Designing an antibody Fv against a proteasome assembly chaperone 4-like protein

The target was a proteasome assembly chaperone 4-like protein from Thoracicalcarea, possibly a single domain of it.

Target sequence: MVEPAEPRLGTHSFNCRHQSSIVHCQVLRLADSFFLWLADSPSFQQLAVGMPRGPEAVSSLLLNQGVRGQSDQLASRLARRTGKQVFVSCNVNLEDAALRQALEARVVEELKECPDKF

Starting heavy and light variable domains: VH: QVQLVESGGGVVQPGRSLRLSCAASGFTFSSYTMHWVRQAPGKGLEWVAVIFYNTGSKYYTDSVKGRFTISRDNSKNTLYLQMNTLRAEDTAVYYCARLPQTGRLGFLLYFEVWGKGTTVTVSS VL: DIQMTQSPSSLSASVGDRVTITCRASQSIIDNLNWYQQKPGKAPKLLIYAASKLQSGVPSRFSGSGSGTDFTLTISSLQPEDFATYYCQQTMWLPFTFGGGTKVEIK

The predicted pose of the binder on its target:
Amino acid sequence: MVEPAEPRLGTHSFNCRHQSSIVHCQVLRLADSFFLWLADSPSFQQLAVGMPRGPEAVSSLLLNQGVRGQSDQLASRLARRTGKQVFVSCNVNLEDAALRQALEARVVEELKECPDKF
Amino acid sequence: QVQLVESGGGVVQPGRSLRLSCAASGFTFSSYTMHWVRQAPGKGLEWVAVIFYNTGSKYYTDSVKGRFTISRDNSKNTLYLQMNTLRAEDTAVYYCARLPQTGRLGFLLYFEVWGKGTTVTVSS
Amino acid sequence: DIQMTQSPSSLSASVGDRVTITCRASQSIIDNLNWYQQKPGKAPKLLIYAASKLQSGVPSRFSGSGSGTDFTLTISSLQPEDFATYYCQQTMWLPFTFGGGTKVEIK
Repeated sequence: MVEPAEPRLGTHSFNCRHQSSIVHCQVLRLADSFFLWLADSPSFQQLAVGMPRGPEAVSSLLLNQGVRGQSDQLASRLARRTGKQVFVSCNVNLEDAALRQALEARVVEELKECPDKF
Repeated sequence: QVQLVESGGGVVQPGRSLRLSCAASGFTFSSYTMHWVRQAPGKGLEWVAVIFYNTGSKYYTDSVKGRFTISRDNSKNTLYLQMNTLRAEDTAVYYCARLPQTGRLGFLLYFEVWGKGTTVTVSS
Repeated sequence: DIQMTQSPSSLSASVGDRVTITCRASQSIIDNLNWYQQKPGKAPKLLIYAASKLQSGVPSRFSGSGSGTDFTLTISSLQPEDFATYYCQQTMWLPFTFGGGTKVEIK
């Protein structure tokens, strides 16, 4: 039996729990890139792109409306890990290193368990 | 048989250049992300650089940024490391290494195939 | 960068001994930890990936455990061919850093 070709675009949702906080995580898979949205409420205050090229300027902050989401750092890390262009909108304060590391760990876990969703 | 064979090492003076090659055989080279790892005499392993199969993205350890360039020629099944402005601390055995066959998001990250190594000695 | 602290730097053991090598990461790496064996003059060889998964062809006397920051490689009954240097490596984030190595020598 011949199955249809897989869709090239798709959405995927998961959560990160850390202490009493829940960060909602949504992925939009694109052809050779993906977009990752992270927030504890409906919010879109920050956007970065991580470029898979070159050793220097591997990310750019495209929108910043005051949240300390460190979207550019996460986009750079994910682009360097995946070799893909990555858009990140992180709308939670990540100055707390424990929360930041927990969120990064949760995203990497999902990447490894559901690679086709990214 | 899957095989990686490095060449191009030698003895050079500080400030000079060398180009290392890694010849690949027994697998579809263009589908694999490739790395360089080095080991100074009597020392441990140090990751040096990566080139991704899908985008050709390149990343380097801080001590070689701006001096080393990783590249590949898929038509020749060959990985390269251009080493400019060599320093004594670049003295090492250089290995090329291959990740597993997934090619997906890089989630299986370990060096499953290594070359034999080529020795670079930088001394006056 | 994520630093990997490996201990001990060397140890002496007899054939048949149980050997334990530890590796600690400077931050959580989940299970993104590999173990390699290297004999003099040879390239490293993968033993364990994803902290605990045994590579094909590696004897079952090798095992890995740990998650987060603390990891252990265990050789349950040391054999003559196991005298070598062992390295851990994290692959959470680039640069992929190695531990300093543990040389296992004949007592």

The site comprised helical target residues between Leu74 and Thr82 and between Gln101 and Asp116, plus loop residues Pro52 to Ala57 and Gly83. Numbering is sequential along each chain, with no antibody scheme. All structures and outcomes here were computed, and none was measured. The baseline means the best design so far.

1. Introducing heavy F107H, light I30S and light W93Y greatly decreased predicted affinity, so the baseline stayed. Heavy Phe107 had rested on target Pro115, light Ile30 on Ala105 and Val108, and light Trp93 on target Arg77, Leu78, Arg81, Glu104 and Val108. The variant could not be placed reliably. All three replacements were smaller and more polar, which probably weakened that packing.

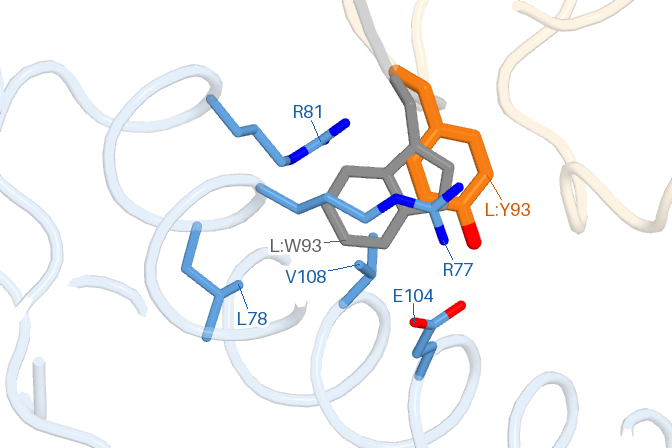
Light W93Y overlaid on the baseline pose near target Arg77, Leu78, Arg81, Glu104 and Val108, with the old side chain gray, the new one orange and target residues blue. In every panel, a dashed line is a polar contact in that particular model; some don't hold up in repeat predictions, and the text doesn't count them.

2. With heavy N54G and R104A plus light I30Y and W93Q, the model predicted much looser binding and gave no dependable pose, and the set was dropped. Heavy Asn54 had only grazed the target and heavy Arg104 had no consistent contact, so I would suspect the light mutations. Glutamine cannot reproduce tryptophan's broad, flat surface.

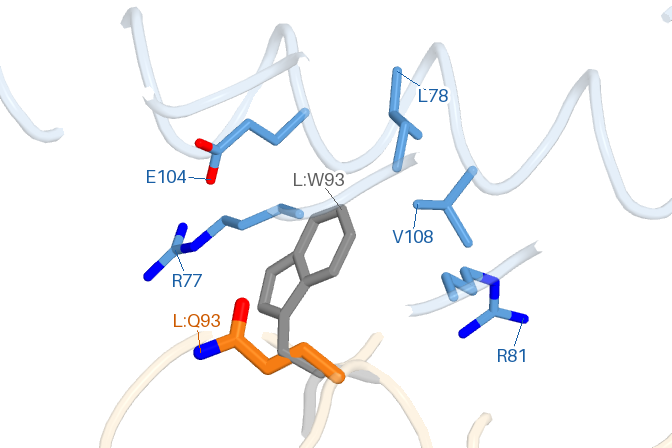
Light W93Q overlaid on the baseline pose, with target Arg77, Leu78, Arg81, Glu104 and Val108.

3. Heavy S57F, placed in the baseline, shifted predicted binding very unfavorably and was discarded. This CDR-H2 serine had sat against target Pro52 and hydrogen bonded to its backbone. No convincing complex emerged with phenylalanine, suggesting too little room for a ring beside that loop.

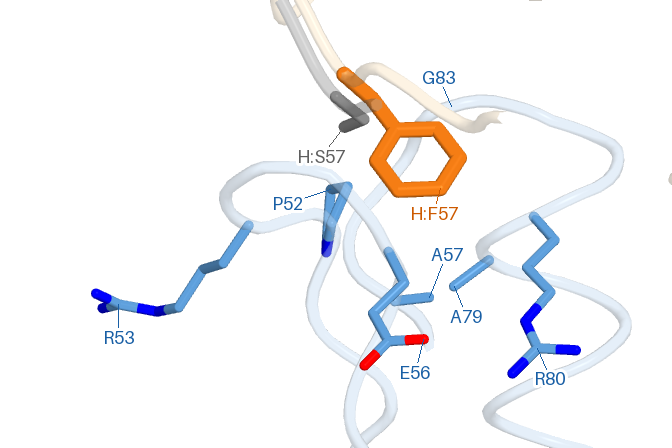
Heavy S57F among target Pro52, Arg53, Glu56, Ala57, Ala79, Arg80 and Gly83.

4. The variant with heavy F52L, S57Y and Y59I and light N32K was predicted to bind far less favorably and was set aside. Heavy Phe52 had covered target Arg81 to Gly83, heavy Tyr59 had leaned on target Arg80, and light Asn32 had hydrogen bonded to target Lys112. The new pose was uncertain. Another ring at heavy 57 and a lysine facing a lysine were both plausible liabilities.

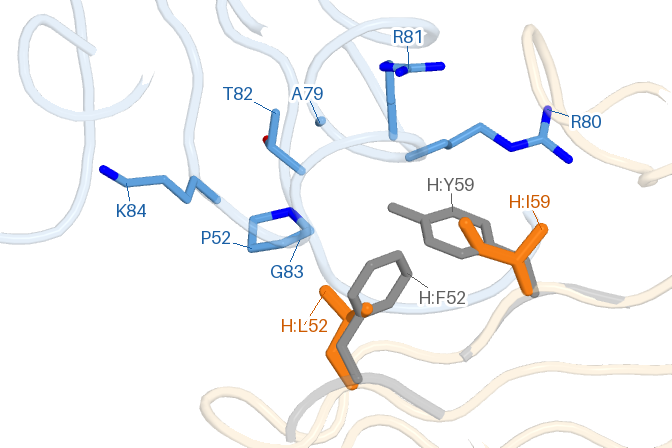
Heavy F52L and Y59I overlaid on the baseline pose, near target Pro52 and Ala79 to Lys84.

5. Introducing heavy F107I increased predicted affinity and gave a new baseline. Isoleucine kept this CDR-H3 position's contact with target Pro115, while neighboring heavy Gly106 gained a backbone hydrogen bond to target Arg81. The smaller hydrophobic side chain may have let the loop settle closer.

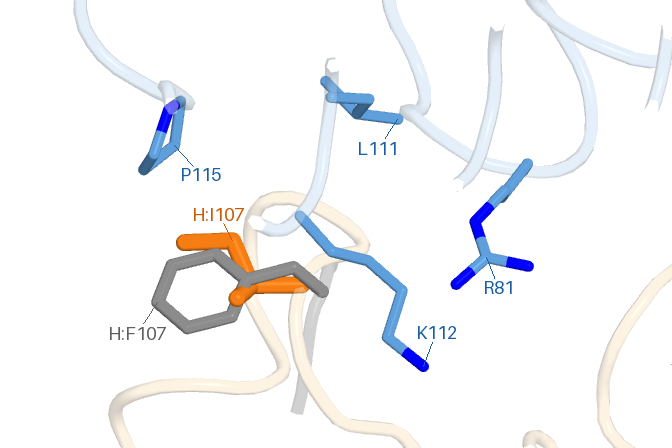
Heavy F107I beside target Arg81, Leu111, Lys112 and Pro115.

6. Heavy L109D with light M92Y and W93D gave much looser modelled binding, and none was kept. Heavy Leu109 had lain against target Arg81, and light Met92 had bonded to that arginine through its backbone while touching Ala105 and Val108. No trustworthy pose was found. Aspartates might seem natural near arginines, but these replaced hydrophobic packing, including that of light Trp93, and burying them was probably costly.

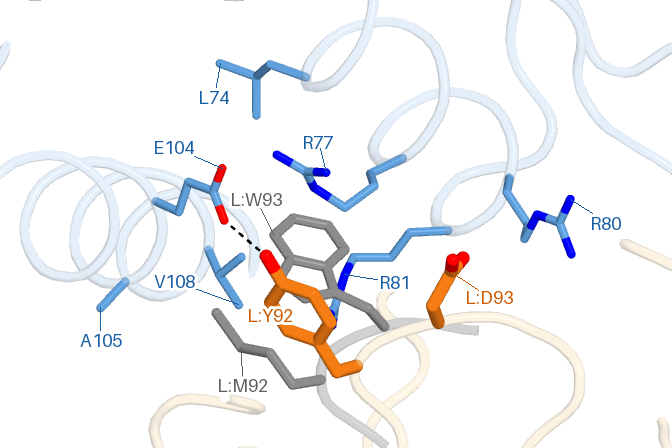
Light W93D and M92Y with target Leu74, Arg77, Arg80, Arg81, Glu104, Ala105 and Val108.

7. Heavy L105S, I107F and L109F shifted predicted binding unfavorably, leaving the baseline in place. Heavy 105 lost its faint touch on target Thr82, while heavy Phe109 still met target Arg81. The restored heavy Phe107 reached target Thr82 and Leu111 as well as Pro115, yet the heavy Gly106 hydrogen bond disappeared. That mirrored step 5, hinting that the bond mattered more than extra packing.

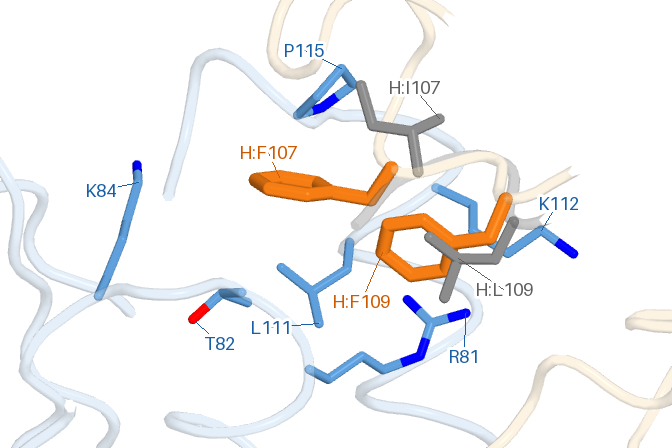
Heavy I107F and L109F near target Arg81, Thr82, Lys84, Leu111, Lys112 and Pro115.

8. The variant with heavy S57A, K58I and L109F and light L94D was predicted to bind more favorably and became the baseline. Light Asp94 kept leucine's contact with target Arg80 and added a salt bridge. Heavy Ala57 fitted against target Pro52 and Gly83, while heavy Ile58, like the lysine before it, only brushed the loop around target Pro55. Heavy Phe109 met target Arg81 more lightly than leucine had. The salt bridge was an attractive explanation, but it was never tested alone.

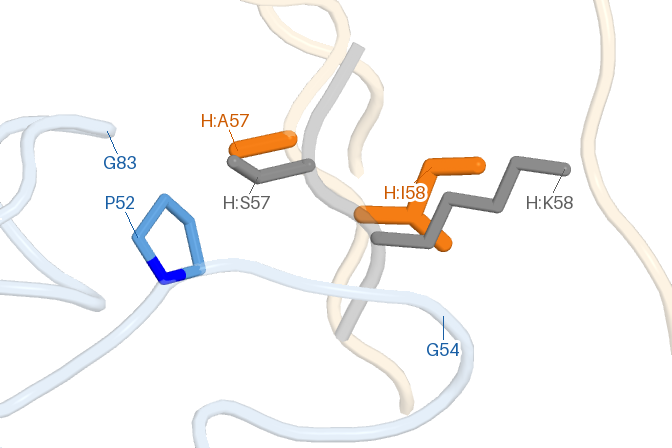
Heavy S57A and K58I beside target Pro52, Gly54 and Gly83.

9. Introducing light N32W sharply decreased predicted affinity, so asparagine stayed. Tryptophan at this CDR-L1 position pressed against target Arg81, Val108 and Lys112, but gave up the hydrogen bond to Lys112. Light Ile30 also lost target Val108, and light Asp31 ended up near the like-charged target Glu109. The ring apparently disturbed its neighbors at a spot better suited to a small polar group.

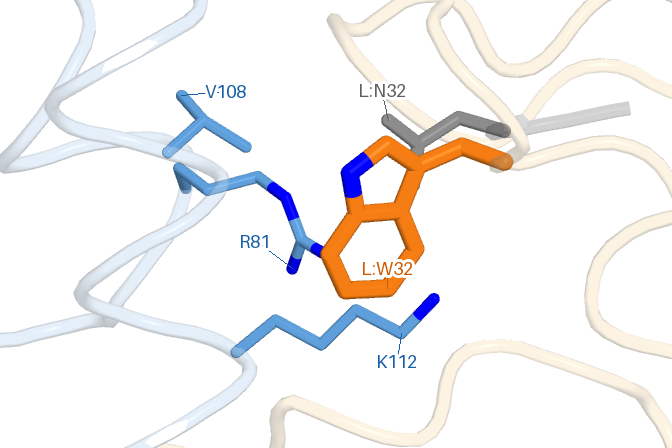
Light N32W with target Arg81, Val108 and Lys112.

10. With light N32D, the model predicted tighter binding, and the mutation was carried forward. Aspartate is about the size of asparagine, but it replaced the hydrogen bond with salt bridges to both target Arg81 and Lys112. Matching their charge without adding bulk probably explained the gain, even though heavy Phe52 lost its packing against target Thr82 and Gly83.

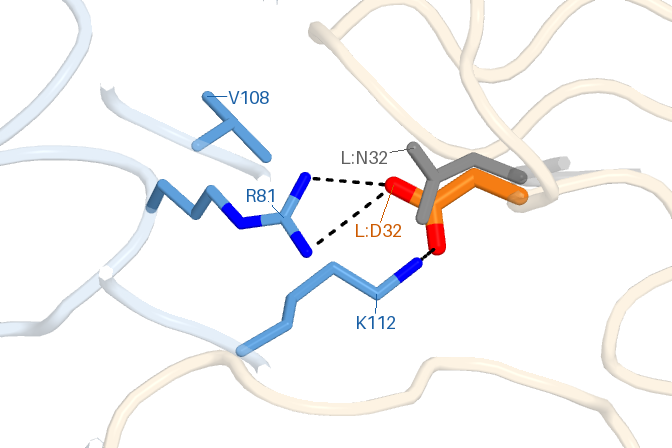
Light N32D with target Arg81, Val108 and Lys112.

11. Heavy Y59R with light T91N and W93N shifted predicted binding strongly for the worse and was rejected. Heavy Tyr59 had been contacting target Glu56, Ala57 and Arg80, whereas light Thr91 only skimmed target Arg81. Without a reliable pose the cause stayed open, though losing light Trp93 and putting a positive charge near target Arg80 were both suspects.

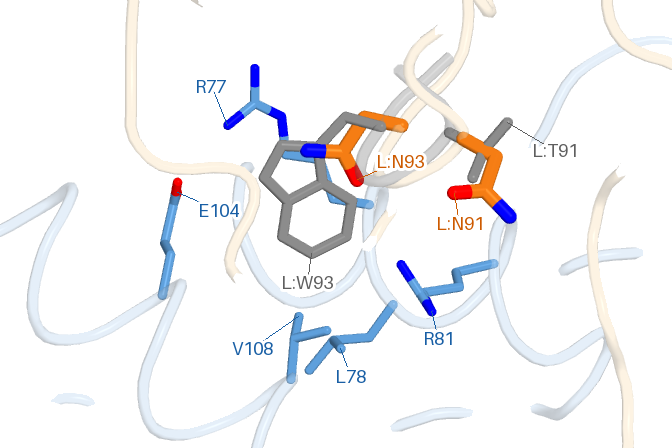
Light W93N and T91N overlaid on the baseline pose, with target Arg77, Leu78, Arg81, Glu104 and Val108.

12. In simulations, the heavy F52L variant was predicted to bind far less favorably, so phenylalanine remained. By then heavy Phe52 was making only glancing contact with target Arg80 and Arg81, yet leucine left no credible pose. The contacts did not explain this. The ring may have supported the shape of the binding loops.

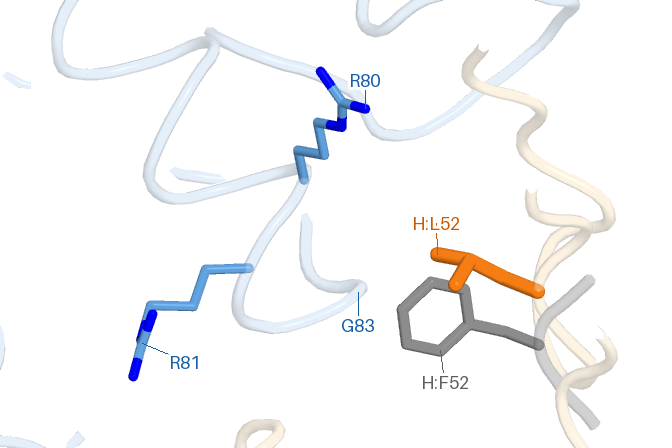
Heavy F52L near target Arg80, Arg81 and Gly83.

13. Introducing heavy F52Y, A57P, L105T and F109M markedly decreased predicted affinity, and the baseline held. Of the residues replaced, only heavy Phe109 had been firmly against the target, at Arg81. The variant could not be positioned with confidence. Proline may have strained CDR-H2, but the four effects could not be separated.

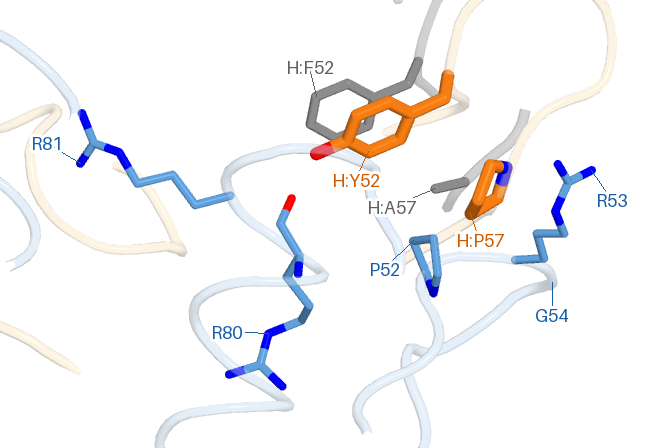
Heavy F52Y and A57P overlaid on the baseline pose, with target Pro52, Arg53, Gly54, Arg80 and Arg81.

14. With heavy Y59T and I107V plus light S28I, the model predicted tighter binding, and all three were kept. Heavy Thr59 retained target Arg80 while releasing Glu56 and Ala57. Heavy Val107 lost isoleucine's backbone bond to target Arg81 but touched Lys112 as well as Pro115. Light Ile28 sat against target Ala105, which serine had barely reached. Snugger hydrophobic contact may have helped, though no single mutation could be credited.

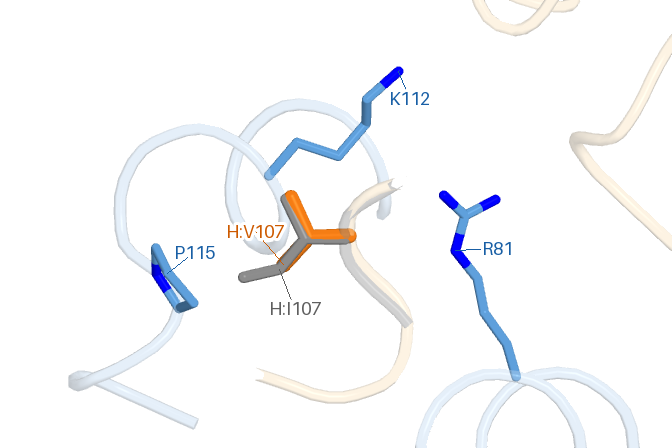
Heavy I107V beside target Arg81, Lys112 and Pro115.

The step 14 design was the best overall, with a confidently modelled interface and far better predicted binding than the start. It carried heavy S57A, K58I, Y59T, F107V and L109F, and light S28I, N32D and L94D.

Final sequences: VH: QVQLVESGGGVVQPGRSLRLSCAASGFTFSSYTMHWVRQAPGKGLEWVAVIFYNTGAITYTDSVKGRFTISRDNSKNTLYLQMNTLRAEDTAVYYCARLPQTGRLGVLFYFEVWGKGTTVTVSS VL: DIQMTQSPSSLSASVGDRVTITCRASQIIIDDLNWYQQKPGKAPKLLIYAASKLQSGVPSRFSGSGSGTDFTLTISSLQPEDFATYYCQQTMWDPFTFGGGTKVEIK

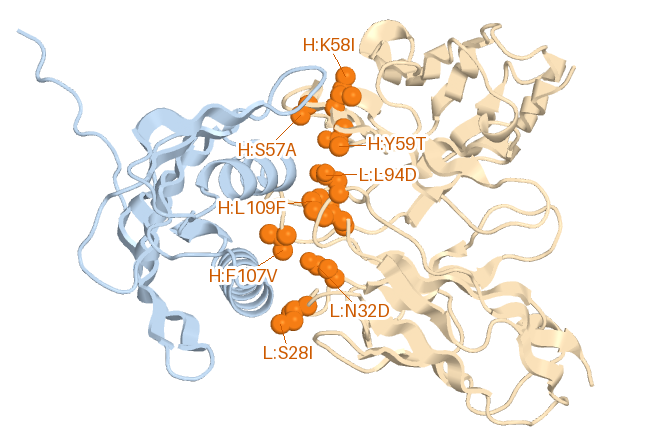
The final complex, with the target pale blue, the binder pale orange and side chains that differ from the start as orange spheres.

For this target, the predictions favored acidic side chains facing its basic residues: light Asp32 between target Arg81 and Lys112, light Asp31 at Lys112, and light Asp94 at Arg80. Target Arg81 was the hub, also taking backbone hydrogen bonds from heavy Gly106 and light Met92 and packing from heavy Phe109.

They also favored hydrophobic cover of the target helices, with light Ile28, Ile30 and Met92 around target Ala105 and Val108, and light Trp93 spanning both helical stretches. Every variant lacking that tryptophan fared far worse, although it was never mutated alone. In the heavy chain, they preferred a compact branched residue at 107, a small one at 57 and phenylalanine at 52. They argued against large rings at heavy 57 or light 32, and against assuming that more contacts meant a better design.